Engineer: What is the target, and where does the binder sit?

Analyst: It is a DUF6916 domain-containing protein from Rugamonas, possibly just one domain of it. A nanobody covers a proline-rich loop and a neighbouring, mostly nonpolar stretch of strand and loop. All structures and effects on binding here come from computation, not from experiments.

Engineer: Here is the target: MLPHAQAHTCAYFTALLNQHFQLPGSEGVVLQLIAAEPRGAALPGREAFSLLFSGPQPPLPQQIYTLRSEAAGTLEIFLVPVAGVGAAIHYEAVFS

And the starting nanobody: EVQLVESGGGLVQAGGSLRLSCVASGIDIELNQVAWYRQPPGNERDWVATIYRDRTFYADSVKGRFTVSRDNAKNTLYLQMNSLEPEDTATYYCWDYDARIWGQGTLVTVSS

Computed backbone of the complex, before any changes:
């Protein structure tokens, strides 16, 4: 069966690079997925990877956010602000 | 009761420096995401700087001139402001994202 239900893997997010995600609970805030990086497979059957998102100032507090995009639908994801780069704030999400 | 109290504001000449303090009570500032905001006369509050754990974030207009820090033993947030410009004139507030509370503010006036 070709995918109609997609596991959230590093490859899945690599295909979504540069896509924009909306935060419905934080109107006007849009995040862009700018990196998806594998971290190796520390456990059998489990993929470890990280995502990096870029968004506007000021930094959002660390918490679980609902993200929406046309390509990916709805995601529940824990984001941590990790750096300011120019006028942007970078956020990390770690999957393991 | 959670309370944030800012101090250290005053009149300073352009090019000068000031250090603002925000003393927190009722919360452990080390664990929270806390920020400085400022409200120029007749304008909206603007974000200035945020500290969370060992990470700091700055608005472009203050980057390189302002430094946010904290002293966990004193439960106090600081804003070191160097190379002050008249455009930095504002009431400065601290904000705690976890407690969702503002301080009362401290006025900084930068004269040319």
């Amino acid at each position: 069966m070709l995918p109609h239900a997609q596991a959230h893997t590093c490859a899945y997010f690599t295909a979504l690079l540069n896509q924009h995600f909306q935060l419905p609970g934080s109107e006007g805030v849009v995040l862009q997925l700018i990196a998806a990086e594998p971290r190796g497979a520390a456990l059998p059957g489990r993929e470890a990877f990280s995502l990096l998102f870029s968004g506007p100032q000021p930094p959002l507090p660390q918490q679980i956010y609902t993200l929406r995009s046309e390509a990916a639908g709805t995601l529940e994801i824990f984001l941590v602000p990790v750096a300011g780069v120019g006028a942007a704030i970078h956020y990390e999400a770690v999957f393991s | 009761e959670v309370q944030l109290v800012e101090s250290g504001g005053g009149l300073v000449q352009a090019g000068g420096s000031l250090r603002l303090s925000c003393v927190a009570s009722g919360i452990d500032i080390e664990l929270n995401q806390v920020a400085w905001y400022r409200q120029p006369p007749g304008n909206e509050r603007d974000w200035v700087a945020t500290i969370y754990r060992d990470r700091t974030f700055y608005a472009d207009s203050v980057k390189g001139r302002f430094t946010v820090s904290r002293d966990n033993a004193k439960n106090t947030l600081y804003l070191q402001m160097n190379s002050l410009e008249p455009e930095d004139t504002a009431t400065y507030y601290c904000w705690d994202y976890d407690a969702r509370i503002w301080g009362q503010g401290t006025l900084v006036t930068v004269s040319s």

With each chain numbered sequentially, what touches what?

Analyst: The target's loop spans Q57 to Q62, and the other stretch lies within V80 to I89. The binder's W47 and T50 meet the loop, its Q33 and Y97 flank target P61, and its F57 bridges both stretches. This design is our first reference.

Engineer: The first round mutates the binder with Y58R/Y97F. What happens?

Analyst: The pair is predicted to diminish binding sharply. In the reference, Y58 in CDR2 hydrogen-bonds to target Q57 through its backbone, and Y97 in CDR3 rests against target P61. The variant has no reliable placement, so contacts cannot tell us whether the new charge or the missing hydroxyl matters.

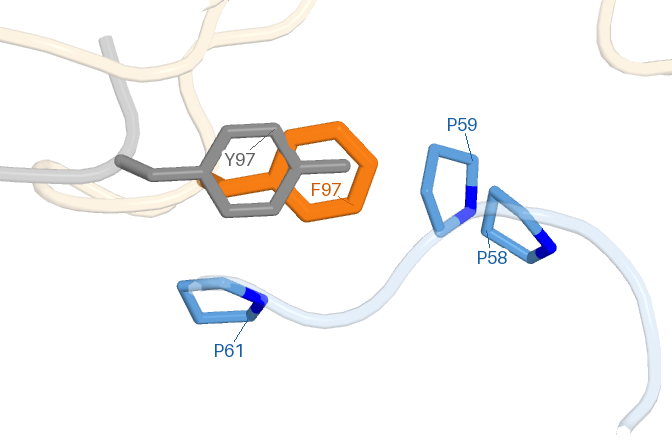
Y97F near target P58, P59 and P61, with the old side chain gray, the new one orange and target residues blue. Here and below, any dashes link polar atoms that lie close in one sampled model; some don't hold up in repeat predictions, and the text doesn't count them.

Engineer: What about R55I/F57W, both in CDR2?

Analyst: These are predicted to boost binding greatly, and they become the reference. R55 touches target V82, while I55 reaches A83 too. W57 keeps phenylalanine's contacts with target P59, P81, V82 and I89, though not A83. A branched hydrocarbon and a broader ring plausibly suit this nonpolar patch, but neither is tested alone. The gain comes despite binder D60 and K63 losing touch with target A87 and G86.

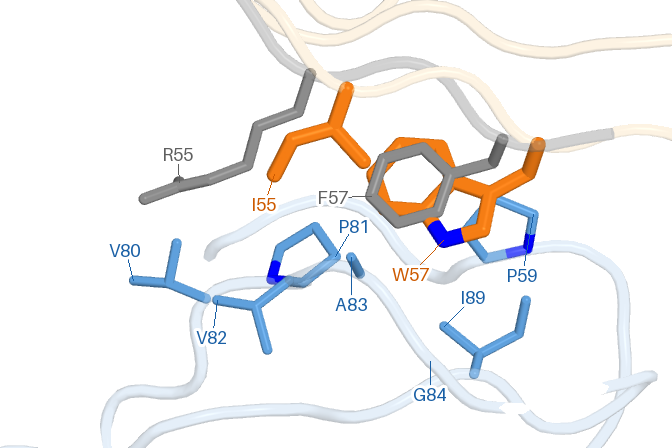
R55I/F57W beside target P59, P81, V82, A83 and I89.

Engineer: And Y52R/W57L?

Analyst: That is predicted to diminish binding severely. It removes CDR2's Y52, which hydrogen-bonds to target Q62 and leans on P81, along with the tryptophan. Losing both rings may leave the prolines poorly covered, but the modelled complex is too uncertain to show it.

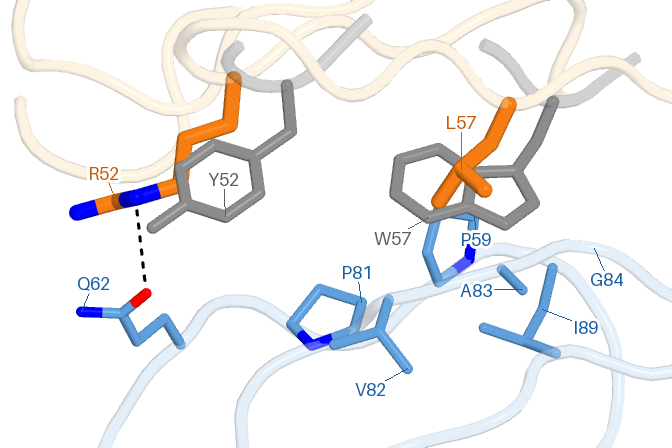
Y52R/W57L near target P59, Q62, P81 and V82.

Engineer: How do two methionines fare, W57M/Y97M?

Analyst: They are predicted to diminish binding by a wide margin. M97 still meets target P61, and M57 trades target V82 for A83. Binder Q33 slips off P61, and I55 off A83. Flexible chains reach much the same residues, but probably fit them less well than flat rings.

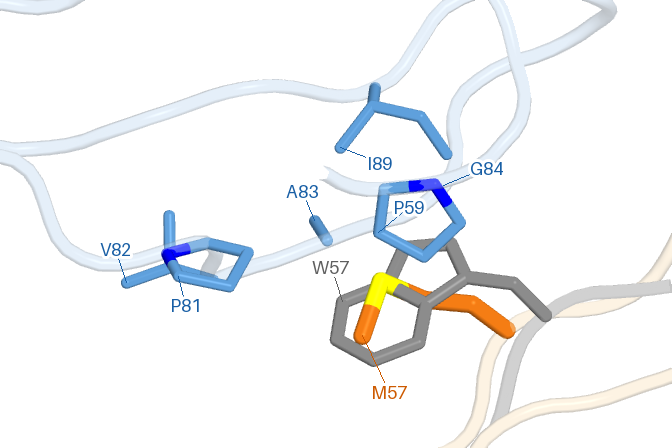
W57M among target P59, P81, V82, A83 and I89.

Engineer: What comes of Q33M/W57L?

Analyst: Again, the mutations are predicted to diminish binding heavily. In CDR1, M33 gives up glutamine's hydrogen bond to the target P59 backbone, but touches P59, P61 and P81. L57 reaches only target P59 and A83, losing P81, V82 and I89. That shrunken footprint is a likely cause, though the effects aren't separated.

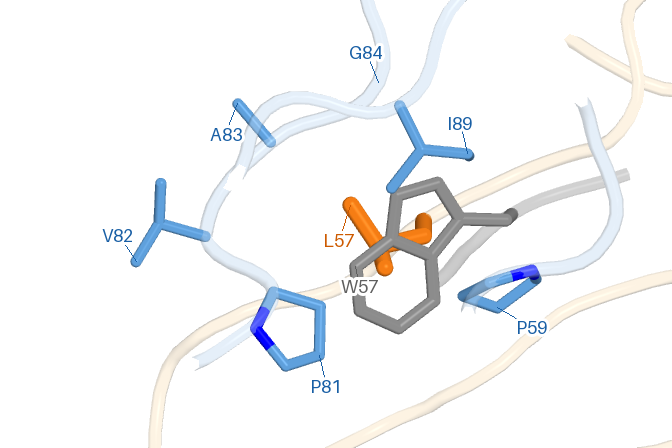
W57L near target P59, P81, V82, A83 and I89.

Engineer: Suppose W57 stays and we take Q33L/Y97W.

Analyst: This combination is predicted to diminish binding steeply. Both original residues touch target P61, and leucine cannot supply Q33's side-chain hydrogen bond. Tryptophan might crowd the loop, but without a dependable model that is a guess.

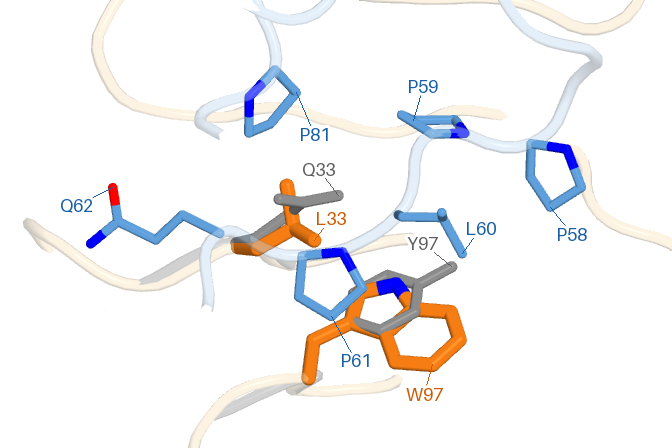
Q33L/Y97W laid onto the earlier design's pose, near target P59, L60 and P61.

Engineer: What does I29L/W57F do?

Analyst: It is predicted to diminish binding, though less drastically. Position 29 in CDR1 makes no lasting target contact with either side chain. F57 keeps target P59, P81 and I89 and adds A83 and G84, but loses V82, while binder I55 loses A83. The smaller ring seems the likelier cause, although an indirect effect of I29L remains possible.

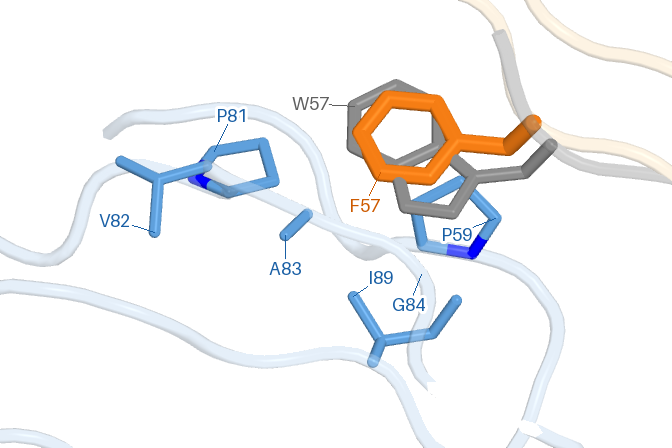
W57F beside target P59, P81, V82, A83, G84 and I89.

Engineer: And Q33V/Y97W?

Analyst: Those are predicted to diminish binding markedly, and the binder finds no convincing position. Valine is short and cannot replace Q33's hydrogen bond to target P59. Since Y97W also accompanies Q33L, it could account for both results.

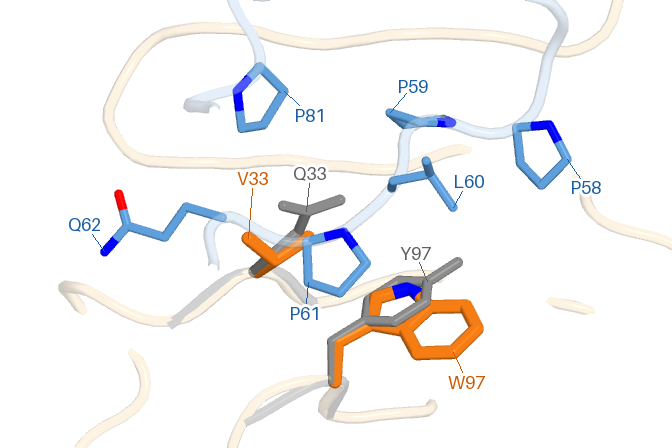
Q33V/Y97W laid onto the earlier design's pose, near target P59, P61 and Q62.

Engineer: What is the effect of A59P in the binder's CDR2?

Analyst: It is predicted to boost binding, and it joins R55I/F57W in the reference. Alanine and proline both just graze target Q57, so contacts don't explain the gain. Proline restricts the backbone and may steady neighbouring binder residues W57 and Y58.

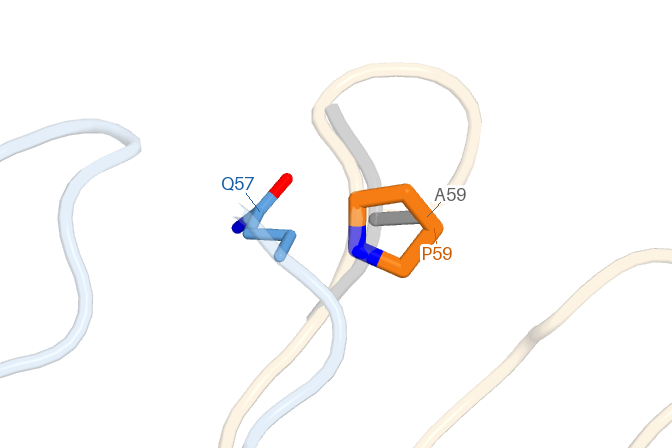
A59P next to target Q57.

Engineer: From there, I55V/Y58R?

Analyst: The two are predicted to diminish binding. The shorter V55 keeps target A83 but loses V82. R58 preserves the backbone hydrogen bond to target Q57, and binder W57 gains one to the V82 backbone. Reduced nonpolar contact at 55 may be the cost, but arginine could contribute.

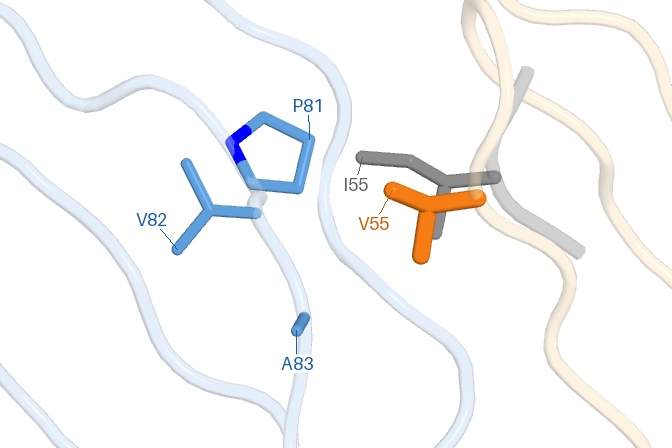
I55V near target P81, V82 and A83.

Engineer: What about two arginines, Y52R/W57R?

Analyst: They are predicted to diminish binding drastically. Y52's hydrogen bond to target Q62 and W57's nonpolar contacts are both at stake, and no trustworthy arrangement emerges. The site offers no acidic partner, so burying these charges would presumably be costly.

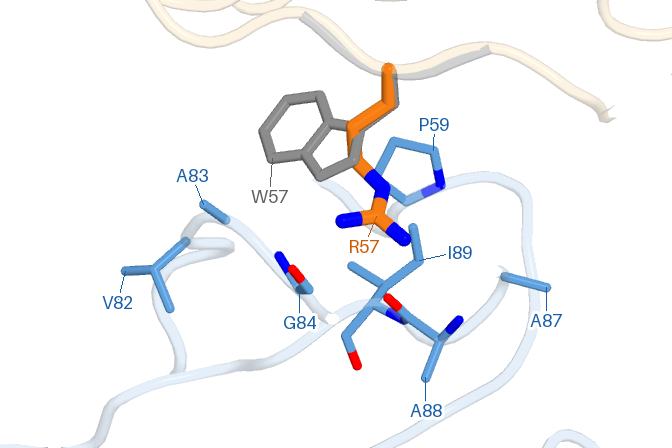
W57R laid onto the earlier design's pose, near target P59, V82, A83 and I89.

Engineer: And W57M by itself?

Analyst: Even alone, it is predicted to diminish binding strongly. Methionine again exchanges target V82 for A83, and binder I55 loses A83. Binder Q33 leaves target P59 and P61, hydrogen-bonding to the backbones of L60 and Q62 instead. This isolates tryptophan's importance and suggests that its ring also helps seat the surrounding interface.

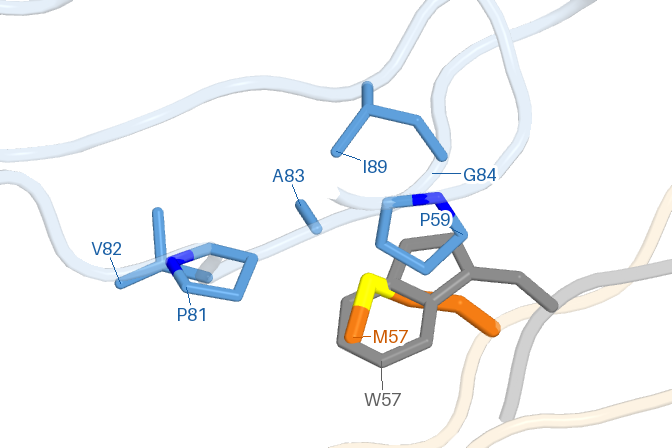
W57M beside target P59, P81, V82, A83 and I89.

Engineer: How does the binder take T50S/P59K?

Analyst: That round is predicted to diminish binding substantially. S50 in CDR2 still touches target P59, and binder K59 only brushes target Q57, while binder Q33 loses target P61. Such small contact changes hardly explain the drop. Threonine's methyl group, proline's rigidity or both may be missed.

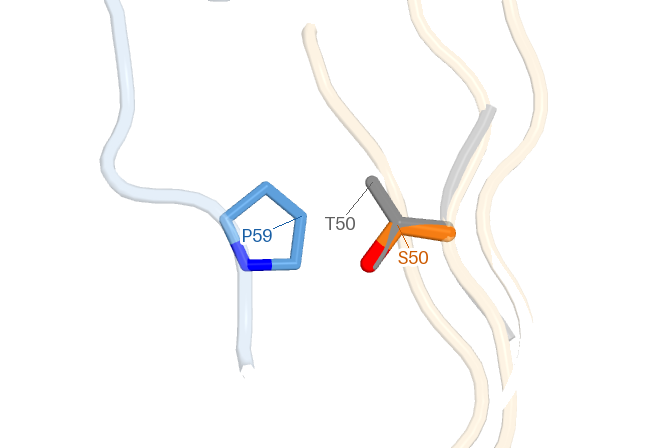
T50S against target P59.

Engineer: What follows from P59R/Y97L?

Analyst: These mutations are predicted to diminish binding a great deal, leaving the complex poorly defined. The binder loses its proline near target Q57 and its aromatic ring against target P61. Either might matter.

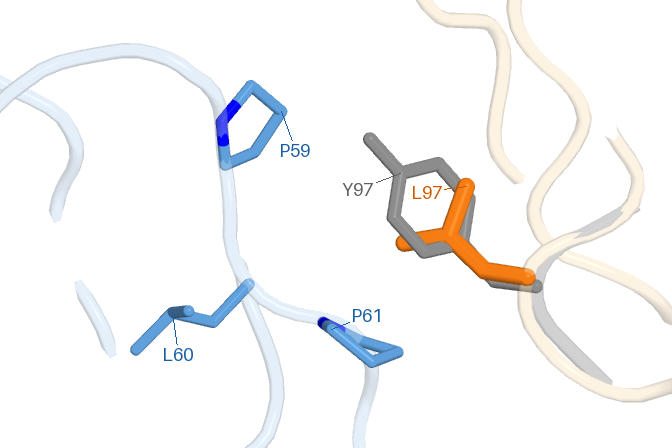
Y97L laid onto the earlier design's pose, near target P59, L60 and P61.

Engineer: And T50A/Y97D?

Analyst: They too are predicted to diminish binding sharply, with no credible placement. Alanine offers target P59 less surface than threonine, and aspartate would put a charge beside nonpolar P61. Both look like poor matches, though that is only inference.

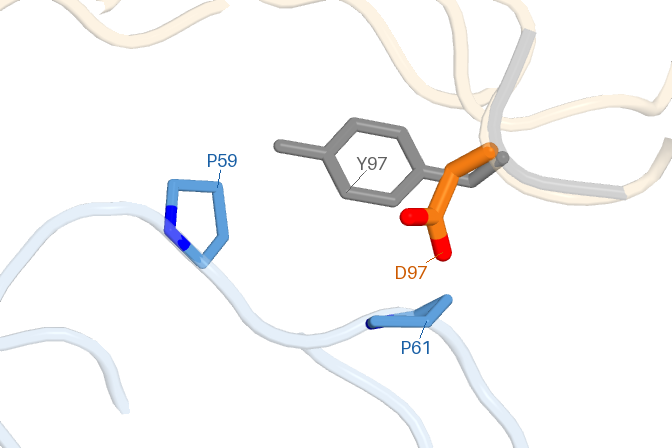
Y97D laid onto the earlier design's pose, near target P59 and P61.

Engineer: What happens with Q33F/Y52W?

Analyst: The pair is predicted to boost binding, and both mutations are kept. F33 gives up the hydrogen bond to target P59 but lies along P59, L60 and P61. W52 replaces tyrosine's hydrogen bond to target Q62 with packing against Q62, V80 and P81. Binder W57 also gains a hydrogen bond to the V82 backbone. Broad rings against prolines apparently outweigh the lost polar contacts, though the credit cannot be divided.

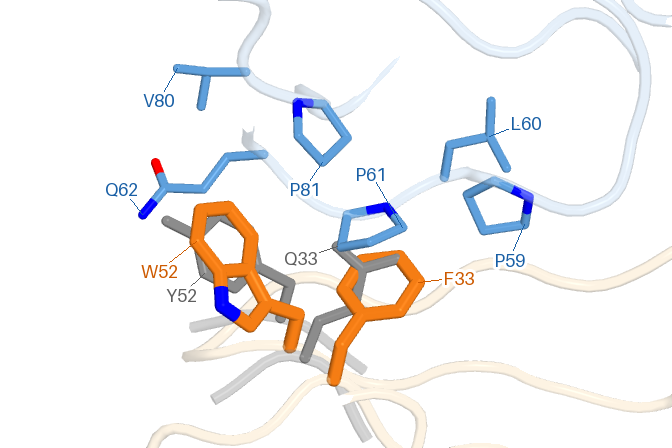
Q33F/Y52W beside target P59, L60, P61, Q62, V80 and P81.

Engineer: Which design comes out best overall?

Analyst: The one carrying Q33F/Y52W/R55I/F57W/A59P. Its modelled interface is confident, and its predicted binding far exceeds that of the starting design.

Its sequence is: EVQLVESGGGLVQAGGSLRLSCVASGIDIELNFVAWYRQPPGNERDWVATIWRDITWYPDSVKGRFTVSRDNAKNTLYLQMNSLEPEDTATYYCWDYDARIWGQGTLVTVSS

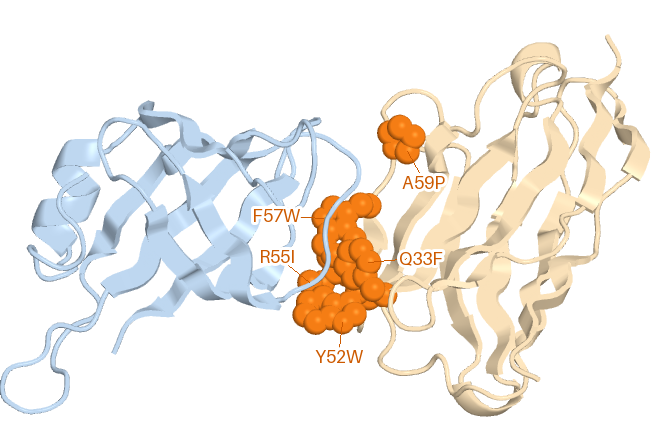
The whole final complex, with the target pale blue, the binder pale orange and side chains that differ from the start as orange spheres.

Engineer: So what does this target want from a binder?

Analyst: The predictions favor aromatic cover for target P59, P61 and P81. The clearest case is tryptophan at binder position 57, which bridges the two stretches. They also favor F33 and W52 together, isoleucine at 55 against target V82 and A83, and proline at binder position 59.

Binder W47, T50, Y58 and Y97 complete the contact with the proline-rich loop. W47 is never varied, and the others change only in pairs, so keeping them is prudent rather than proven. The predictions argue against smaller or flexible side chains at 57 and, less directly, against replacing Y97 or putting charges against this largely nonpolar surface.